# A nanobody against an SRPBCC family protein

## The starting design

The starting design is a 118-residue nanobody (VHH) that the modelling cannot place on its target with confidence. The target is an SRPBCC family protein from Chitinolyticbacter, possibly just one domain of it. No experiment backs the structures or outcomes described here; all are computed predictions.

Target: MTTEAQQSDRIERSIVINASRDKVWRSLTHAETFGTWFGAELAGQVFEPGRRVRGRIAICGFEHVFFDVVVDRIEPQQRFSFHWHPYPVDPKVDYTLEQPTRVEFTLADAPDSATLLKVVESGFDGVPPHRRFEAFRMNNQGWQAQLLNISNYAQQQ

Starting binder: QVQLQESGGGLVQAGGSLRLSCAASGTGSGIGFMGWYRQAPGKEREFVATISRLGITYYADSVKGRFTISRDNAKNTVYLQMNSLKPEDTAVYYCAVFYFLAGTVSYWGQGTQVTVSS

Modelled complex:
């Protein structure tokens, strides 16, 4: 039996990528490269702790939606995290007034020199109740798709 | 796996109306946006309209005021009501489904032809 808080506060997804830890790490932490597999325009941006990084979502018709993060931690080849606002699709809402969620990528070794990439997004308890469930559900499926995107990208490097 | 089935295309006189439908089947519970794109001969596929699960709509400038997008979440079906049609609206119309955070259109339909005669 799961509680409502347990089901809705965090998303956890992982994938084994047939690429070295170094290749996966570069795919995560170079902003333009991140934007290539993620689908955001991040050319000329740099991920640094405390820095805001913002870029338009690359899908035509979504010019009102941005990848918009504040970088939290960068621990080389181990951990990359940032804060953002999940599912920020309503142009009439100022999402910077909400509590952010935190996204954390971690890397570990996997058999045959592959890499286990795990993403955790947490803090959904702080999302306003009227949109919390939808934001969680959308990002849960979205992270599953994005892990495939980075896996495909990194394996081709 | 989501499968998309478009219907409602056809031939219509300028000034006329058509209503397109697209039903999504399969595991559609995570679908954030449904929408329509179109491709005229010799042109790139262009955005027409999208609608979120919450009913938030976005339209290309060329169709605002003439086209209305709507959806029925219980049926995972999106509709495009196209009024005041012009020859410039002639194209293959593609249904599209997105998970918000997926980075690309997640699934495309096969397309339905709309032809507007002068």
């Amino acid at each position: 039996m799961t509680t409502e808080a347990q089901q809705s506060d965090r998303i956890e997804r992982s994938i084994v990528i047939n690429a070295s830890r170094d290749k996966v790490w570069r795919s995560l932490t170079h902003a333009e490269t991140f934007g290539t597999w993620f689908g955001a325009e991040l050319a000329g941006q740099v991920f640094e702790p405390g820095r805001r990084v913002r870029g338009r979502i690359a899908i035509c018709g979504f010019e009102h939606v941005f990848f918009d993060v504040v970088v939290d931690r960068i621990e080389p080849q181990q951990r990359f995290s940032f804060h953002w606002h999940p599912y920020p699709v309503d142009p009439k809402v100022d999402y910077t007034l909400e509590q952010p969620t935190r996204v954390e990528f971690t890397l570990a070794d996997a058999p045959d020199s592959a890499t286990l990439l795990k993403v955790v997004e947490s803090g959904f308890d702080g999302v306003p109740p009227h949109r919390r469930f939808e934001a969680f559900r959308m990002n849960n499926q979205g992270w599953q798709a994005q892990l495939l995107n980075i896996s495909n990208y990194a394996q081709q490097q | 796996q989501v499968q998309l089935q478009e219907s409602g295309g056809g031939l219509v006189q300028a000034g006329g109306s058509l209503r397109l439908s697209c039903a999504a089947s399969g595991t559609g519970s995570g679908i954030g946006f449904m929408g329509w794109y179109r491709q005229a001969p010799g042109k790139e596929r262009e955005f027409v309209a999208t609608i979120s699960r919450l009913g938030i709509t976005y339209y290309a400038d060329s169709v605002k005021g003439r086209f209305t997008i709507s959806r029925d979440n219980a049926k995972n079906t999106v509709y495009l009501q196209m009024n005041s049609l012009k020859p410039e609206d002639t194209a293959v119309y593609y249904c599209a489904v997105f998970y918000f955070l997926a980075g690309t259109v997640s699934y495309w339909g096969q397309g339905t032809q709309v032809t507007v005669s002068s």

Residues are numbered sequentially along each chain, not by an antibody scheme. All mutations are in the binder, and each variant is made from and compared with the baseline, the best design so far.

## Side chains in the three binding loops

Y58N replaces a tyrosine in CDR2, which has no reliable contacts while the binder lacks a settled pose. Predicted binding after Y58N remains comparable. Asn58 is modelled hydrogen-bonding to the backbone of target Gly61 and resting against His64, but this is not enough to displace the baseline.

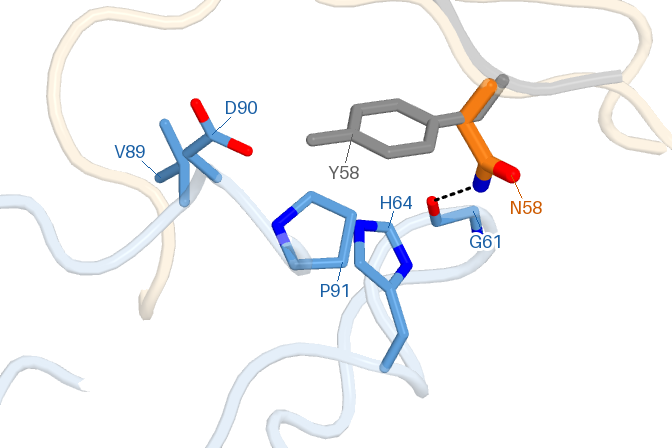
Y58N near target Gly61, His64 and Val89, with the old side chain in gray, the new one in orange and target residues in blue. In every panel, a dashed line is a polar contact in that particular model; the discussion ignores those that don't recur across predictions.

F100V shrinks a CDR3 phenylalanine, also without established partners. Predicted affinity is maintained. The pose stays uncertain, so the variant says little about what this position needs.

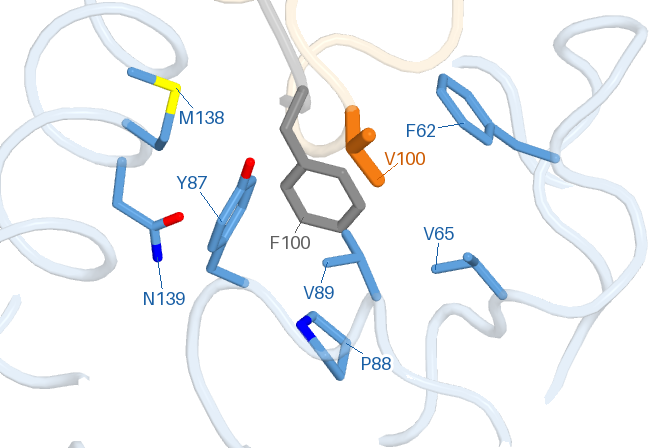
F100V near target Phe62, Tyr87, Val89 and Met138.

F98H gives another unplaced CDR3 phenylalanine a more polar ring. The variant's modelled grip is no tighter or looser than before. Again there is no trustworthy pose to interpret.

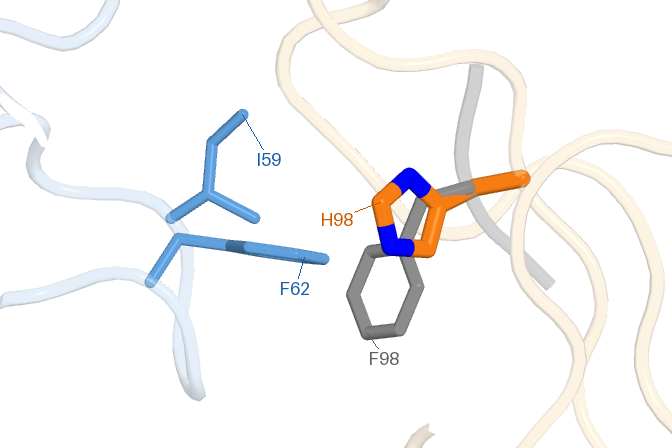
F98H near target Ile59 and Phe62.

The binder is next altered by I31D, which puts an acid in place of a CDR1 isoleucine with no defined contacts. Its predicted grip is greatly tightened, and this variant becomes the baseline. Asp31 lies against Arg137 and Gln141 on a target helix and forms a salt bridge with the arginine. A charge pair is more selective about its partner than a hydrophobic contact is, which may help the binder settle into one orientation.

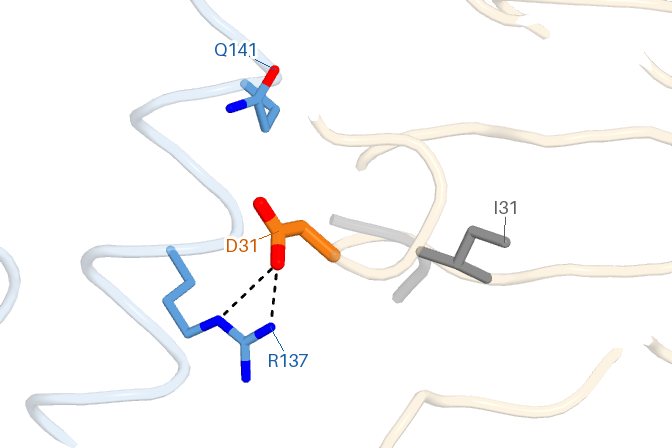
I31D beside target Arg137 and Gln141.

## The CDR3 backbone

G103N adds a side chain to a glycine whose backbone hydrogen-bonds to the backbones of target Phe38 and Ile59. Predicted binding remains comparable, and the baseline stays. Asn103 bonds to the Phe38 backbone and leans on Ile57, but the Ile59 bond is gone. Binder Thr50 also loses target Phe62, and binder Tyr99 loses Met138 and Gly142. The new contacts seem roughly to offset these losses.

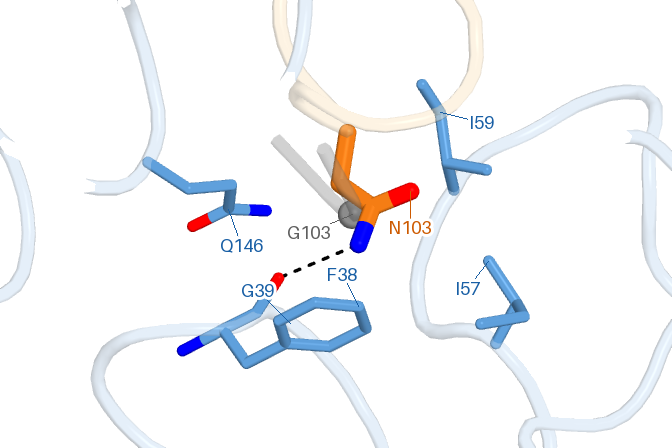
G103N among target Phe38, Ile57 and Ile59.

G103S tries a smaller side chain at the same backbone-bonded glycine. Predicted affinity worsens. Ser103 bonds to the Phe38 backbone, but the Ile59 bond and the Thr50 contact again disappear. Glycine probably allows the close approach that backbone pairing needs, and serine lacks asparagine's compensating contact with Ile57.

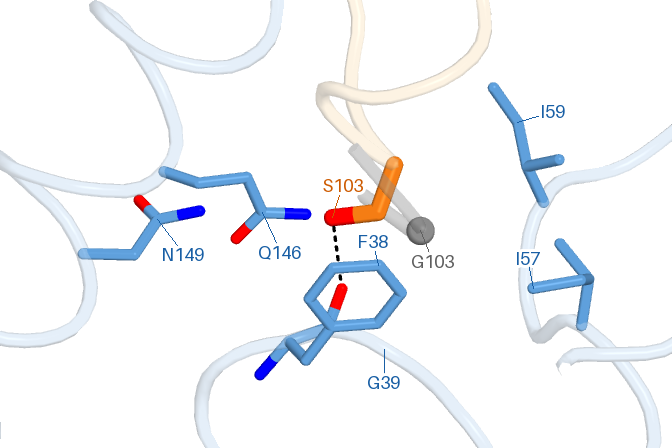
G103S among target Phe38, Ile57 and Ile59.

## CDR1 and CDR2 near target Met138

G32N enlarges a CDR1 glycine that only grazes target Met138. The modelled grip is looser than before. Asn32 makes no more of Met138, while contacts shift elsewhere. Binder Phe33, Tyr58 and Ala102 gain target Val89, His64 and Asn149 respectively, whereas binder Thr50, Tyr99 and Ala102 lose Phe62, Gly142 and Gln146. The added side chain may be nudging the whole binder into a poorer fit.

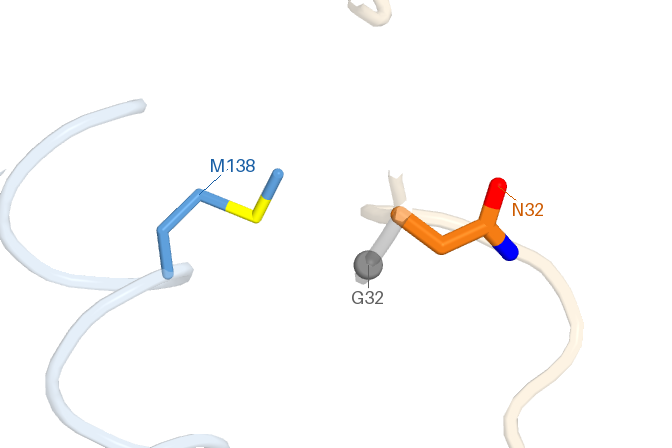
G32N beside target Met138.

F33Y adds a hydroxyl to a CDR1 ring that nestles against target Phe62, Tyr87 and Met138. The predicted grip is kept as it was, so Phe33 stays. Tyr33 retains those partners and hydrogen-bonds to Tyr87, while binder Thr50 loses Phe62. An extra hydrogen bond need not pay, since a hydroxyl must give up bonds to water to make it.

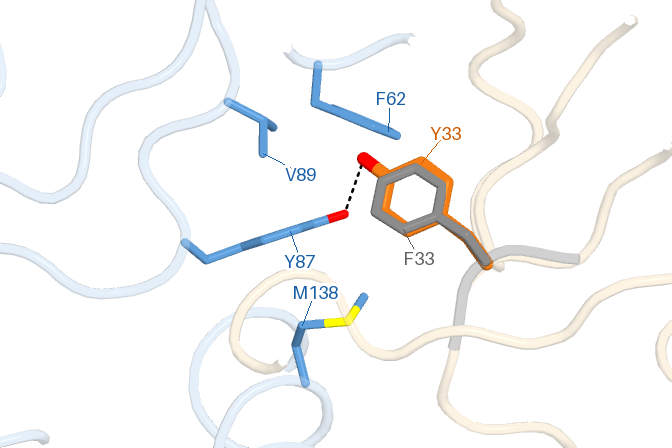
F33Y among target Phe62, Tyr87, Val89 and Met138.

G32E and L54Y come together, changing the glycine beside target Met138 and a CDR2 leucine that rests on target Glu134. Predicted binding deteriorates sharply. The binder no longer has a dependable pose. Crowding at position 32 would fit the G32N result, but the bulkier Tyr54 could equally be responsible.

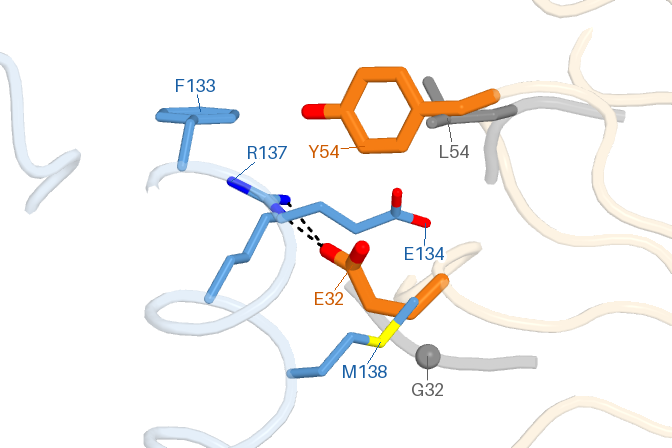
G32E and L54Y near target Phe133, Glu134, Arg137 and Met138.

## The rim of the interface

S106G strips the side chain from a CDR3 serine that only brushes target Ala145. Predicted affinity worsens greatly. Gly106 has no stable target contact, binder Thr50 loses Phe62, and binder Ala102 loses Gln146. The serine's own faint contact cannot explain so large a drop; perhaps glycine makes the loop too flexible to hold its shape.

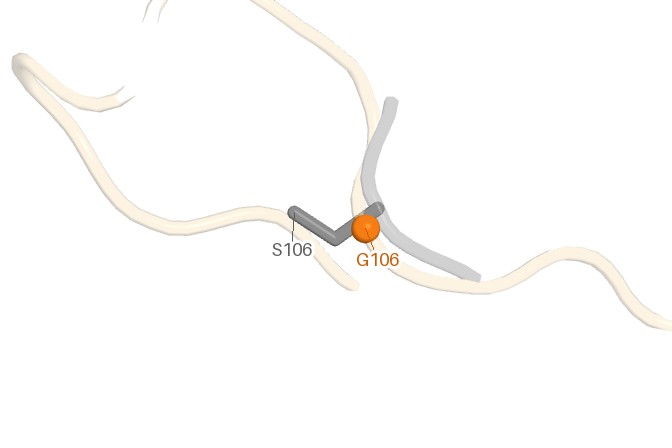
S106G, with the old binder laid onto the new pose and no target residue close enough to be drawn.

G28E and T104Q lengthen two lightly engaged residues: Gly28 in CDR1 skims target Gln141, and Thr104 in CDR3 skims Phe38, Gly39, Ile59 and Asn149. The variant's modelled grip is looser than before. Glu28 sits more firmly on Gln141, but Gln104 only brushes Ile59 and Asn149, and binder Ala102 loses Gln146. A disturbed CDR3 is plausible, though neither mutation is tested alone.

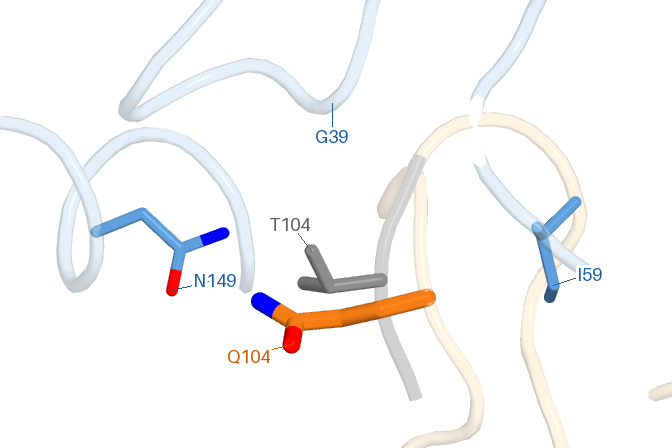
T104Q near target Gly39, Ile59 and Asn149.

## The pocket at Trp84 and the loop around Phe62

L101N makes a CDR3 leucine polar. Leu101 sits among target Phe38, Trp84, Asn139, Gly142 and Trp143, with its backbone hydrogen-bonded to Gln146. The predicted grip is greatly tightened, and L101N joins I31D in the baseline. Asn101 gives up Phe38, keeps the other contacts and adds a hydrogen bond to the Asn139 backbone. Binder Gly103 also gains a backbone bond with target Ala58, and framework Tyr37 reaches target Cys60. Despite its aromatic walls, the pocket offers a polar partner, and satisfying it probably seats the loop better.

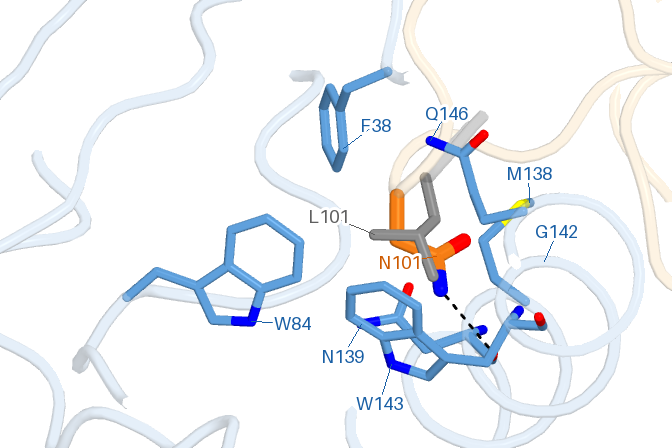
L101N among target Phe38, Trp84, Asn139, Gly142 and Trp143.

Y58R and F100L replace two aromatics. Tyr58 leans on target Phe62, while Phe100 spans Ile57, Phe62, Val65, Tyr87, Val89 and Met138. Predicted binding improves, and both mutations enter the baseline. Arg58 keeps Phe62 and hydrogen-bonds to the Gly61 backbone, a combination that suits its long stem and polar tip. Leu100 touches only Phe62, Tyr87 and Val89. The gain could come from the new bond, an easier fit for leucine, or both.

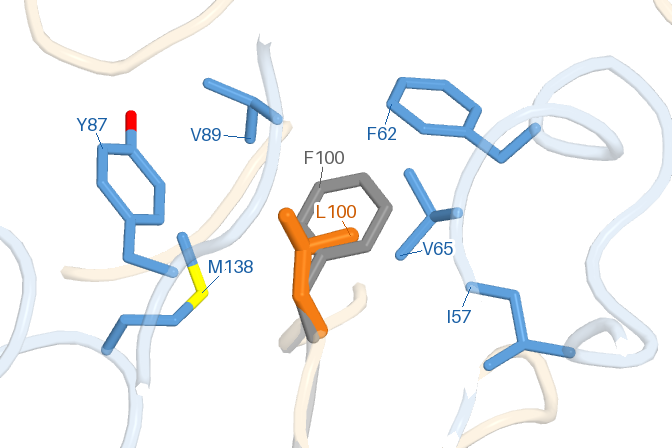
F100L among target Ile57, Phe62, Val65, Tyr87, Val89 and Met138.

G28Q and R58N change the glycine that skims target Gln141 and the arginine that engages Gly61 and Phe62. Predicted affinity worsens. Gln28 settles against Gln141, and Asn58 keeps the Gly61 bond but loses Phe62. That loss may matter, although both variants that enlarge Gly28 also fare worse, so the cause stays open.

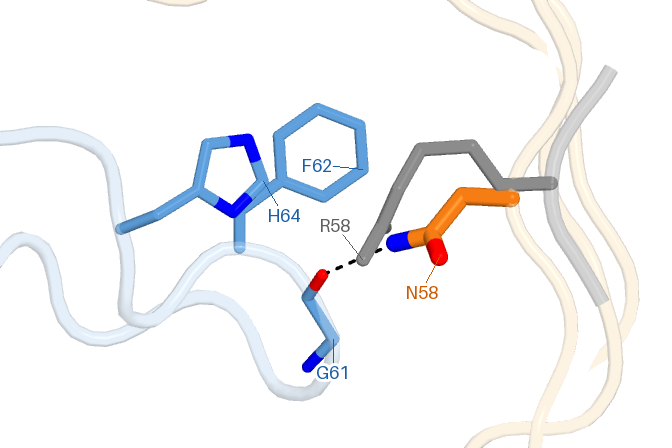
R58N beside target Gly61, Phe62 and His64.

F98L and N101A trim two CDR3 residues. Phe98 lies against target Ile59 and Phe62, while Asn101 contacts Trp84 and Gly142 and bonds to Asn139 and Gln146. The modelled grip is looser than before. Leu98 keeps its partners, but Ala101 loses Trp84 and the bond to Asn139, and binder Gly103 loses its bond to Ala58. Undoing what came with L101N is a likely cause, though F98L may contribute.

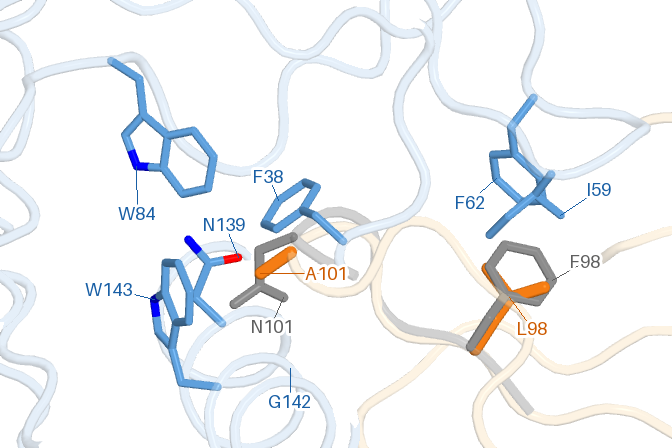
N101A and F98L near target Ile59, Phe62, Trp84, Asn139 and Gly142.

## CDR3 against the target helix

Y99H changes a tyrosine that lies across target Met138, Gln141 and Gly142. The predicted grip is loosened. His99 touches the same residues, so the contacts alone do not explain the drop. Its smaller, more polar ring may cover this surface less well.

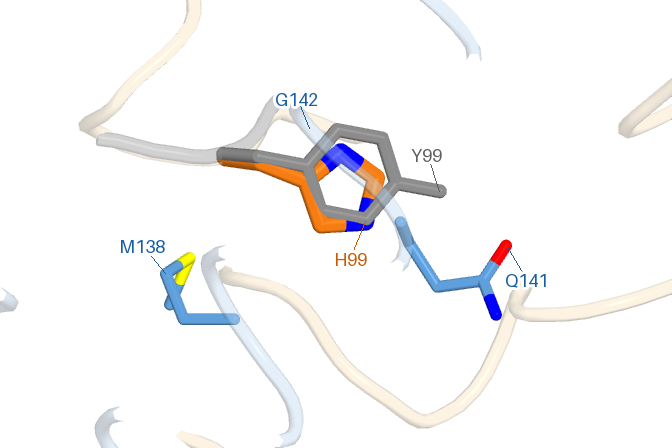
Y99H against target Met138, Gln141 and Gly142.

Y99F removes only the hydroxyl from that same tyrosine. Predicted binding remains comparable, and Tyr99 stays. Phe99 keeps the same partners, suggesting that the six-membered ring matters more than the hydroxyl.

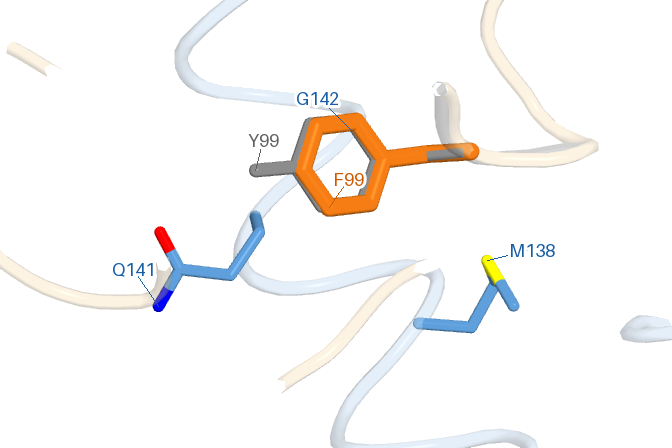
Y99F against target Met138, Gln141 and Gly142.

## The assembled interface

The best design carries I31D, Y58R, F100L and L101N. It has a confident modelled interface and is predicted to bind far better than the start.

Final binder: QVQLQESGGGLVQAGGSLRLSCAASGTGSGDGFMGWYRQAPGKEREFVATISRLGITRYADSVKGRFTISRDNAKNTVYLQMNSLKPEDTAVYYCAVFYLNAGTVSYWGQGTQVTVSS

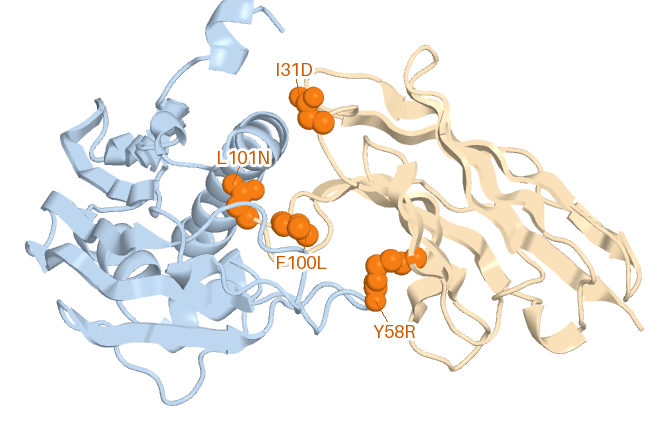
The whole final complex, with the target in pale blue, the binder in pale orange and the side chains that differ from the start as orange spheres.

Along the target's helix, the predictions favor an acid at binder position 31 to pair with Arg137, and tyrosine or phenylalanine at 99 to cover Met138 and Gly142. Binder Arg53 adds a salt bridge to Glu134, although it also sits near the like charge of Arg137. In the pocket beside target Trp84, they favor asparagine at 101, which both fits and bonds to the Asn139 backbone.

Around target Phe62, the preferred surface is hydrophobic, formed by binder Phe33, Phe98 and Leu100. Binder Arg58 bonds to the Gly61 backbone, and framework Tyr37 and Phe47 meet target Cys60. Gly103 pairs with the backbones of target Phe38, Ala58 and Ile59; asparagine is tolerated there but brings no predicted gain.

The predictions argue against enlarging Gly32, or placing serine at 103, histidine at 99 or glycine at 106. Longer residues at 28, 54 and 104 and smaller ones at 98 and 101 also warrant caution, though those setbacks come only from paired mutations.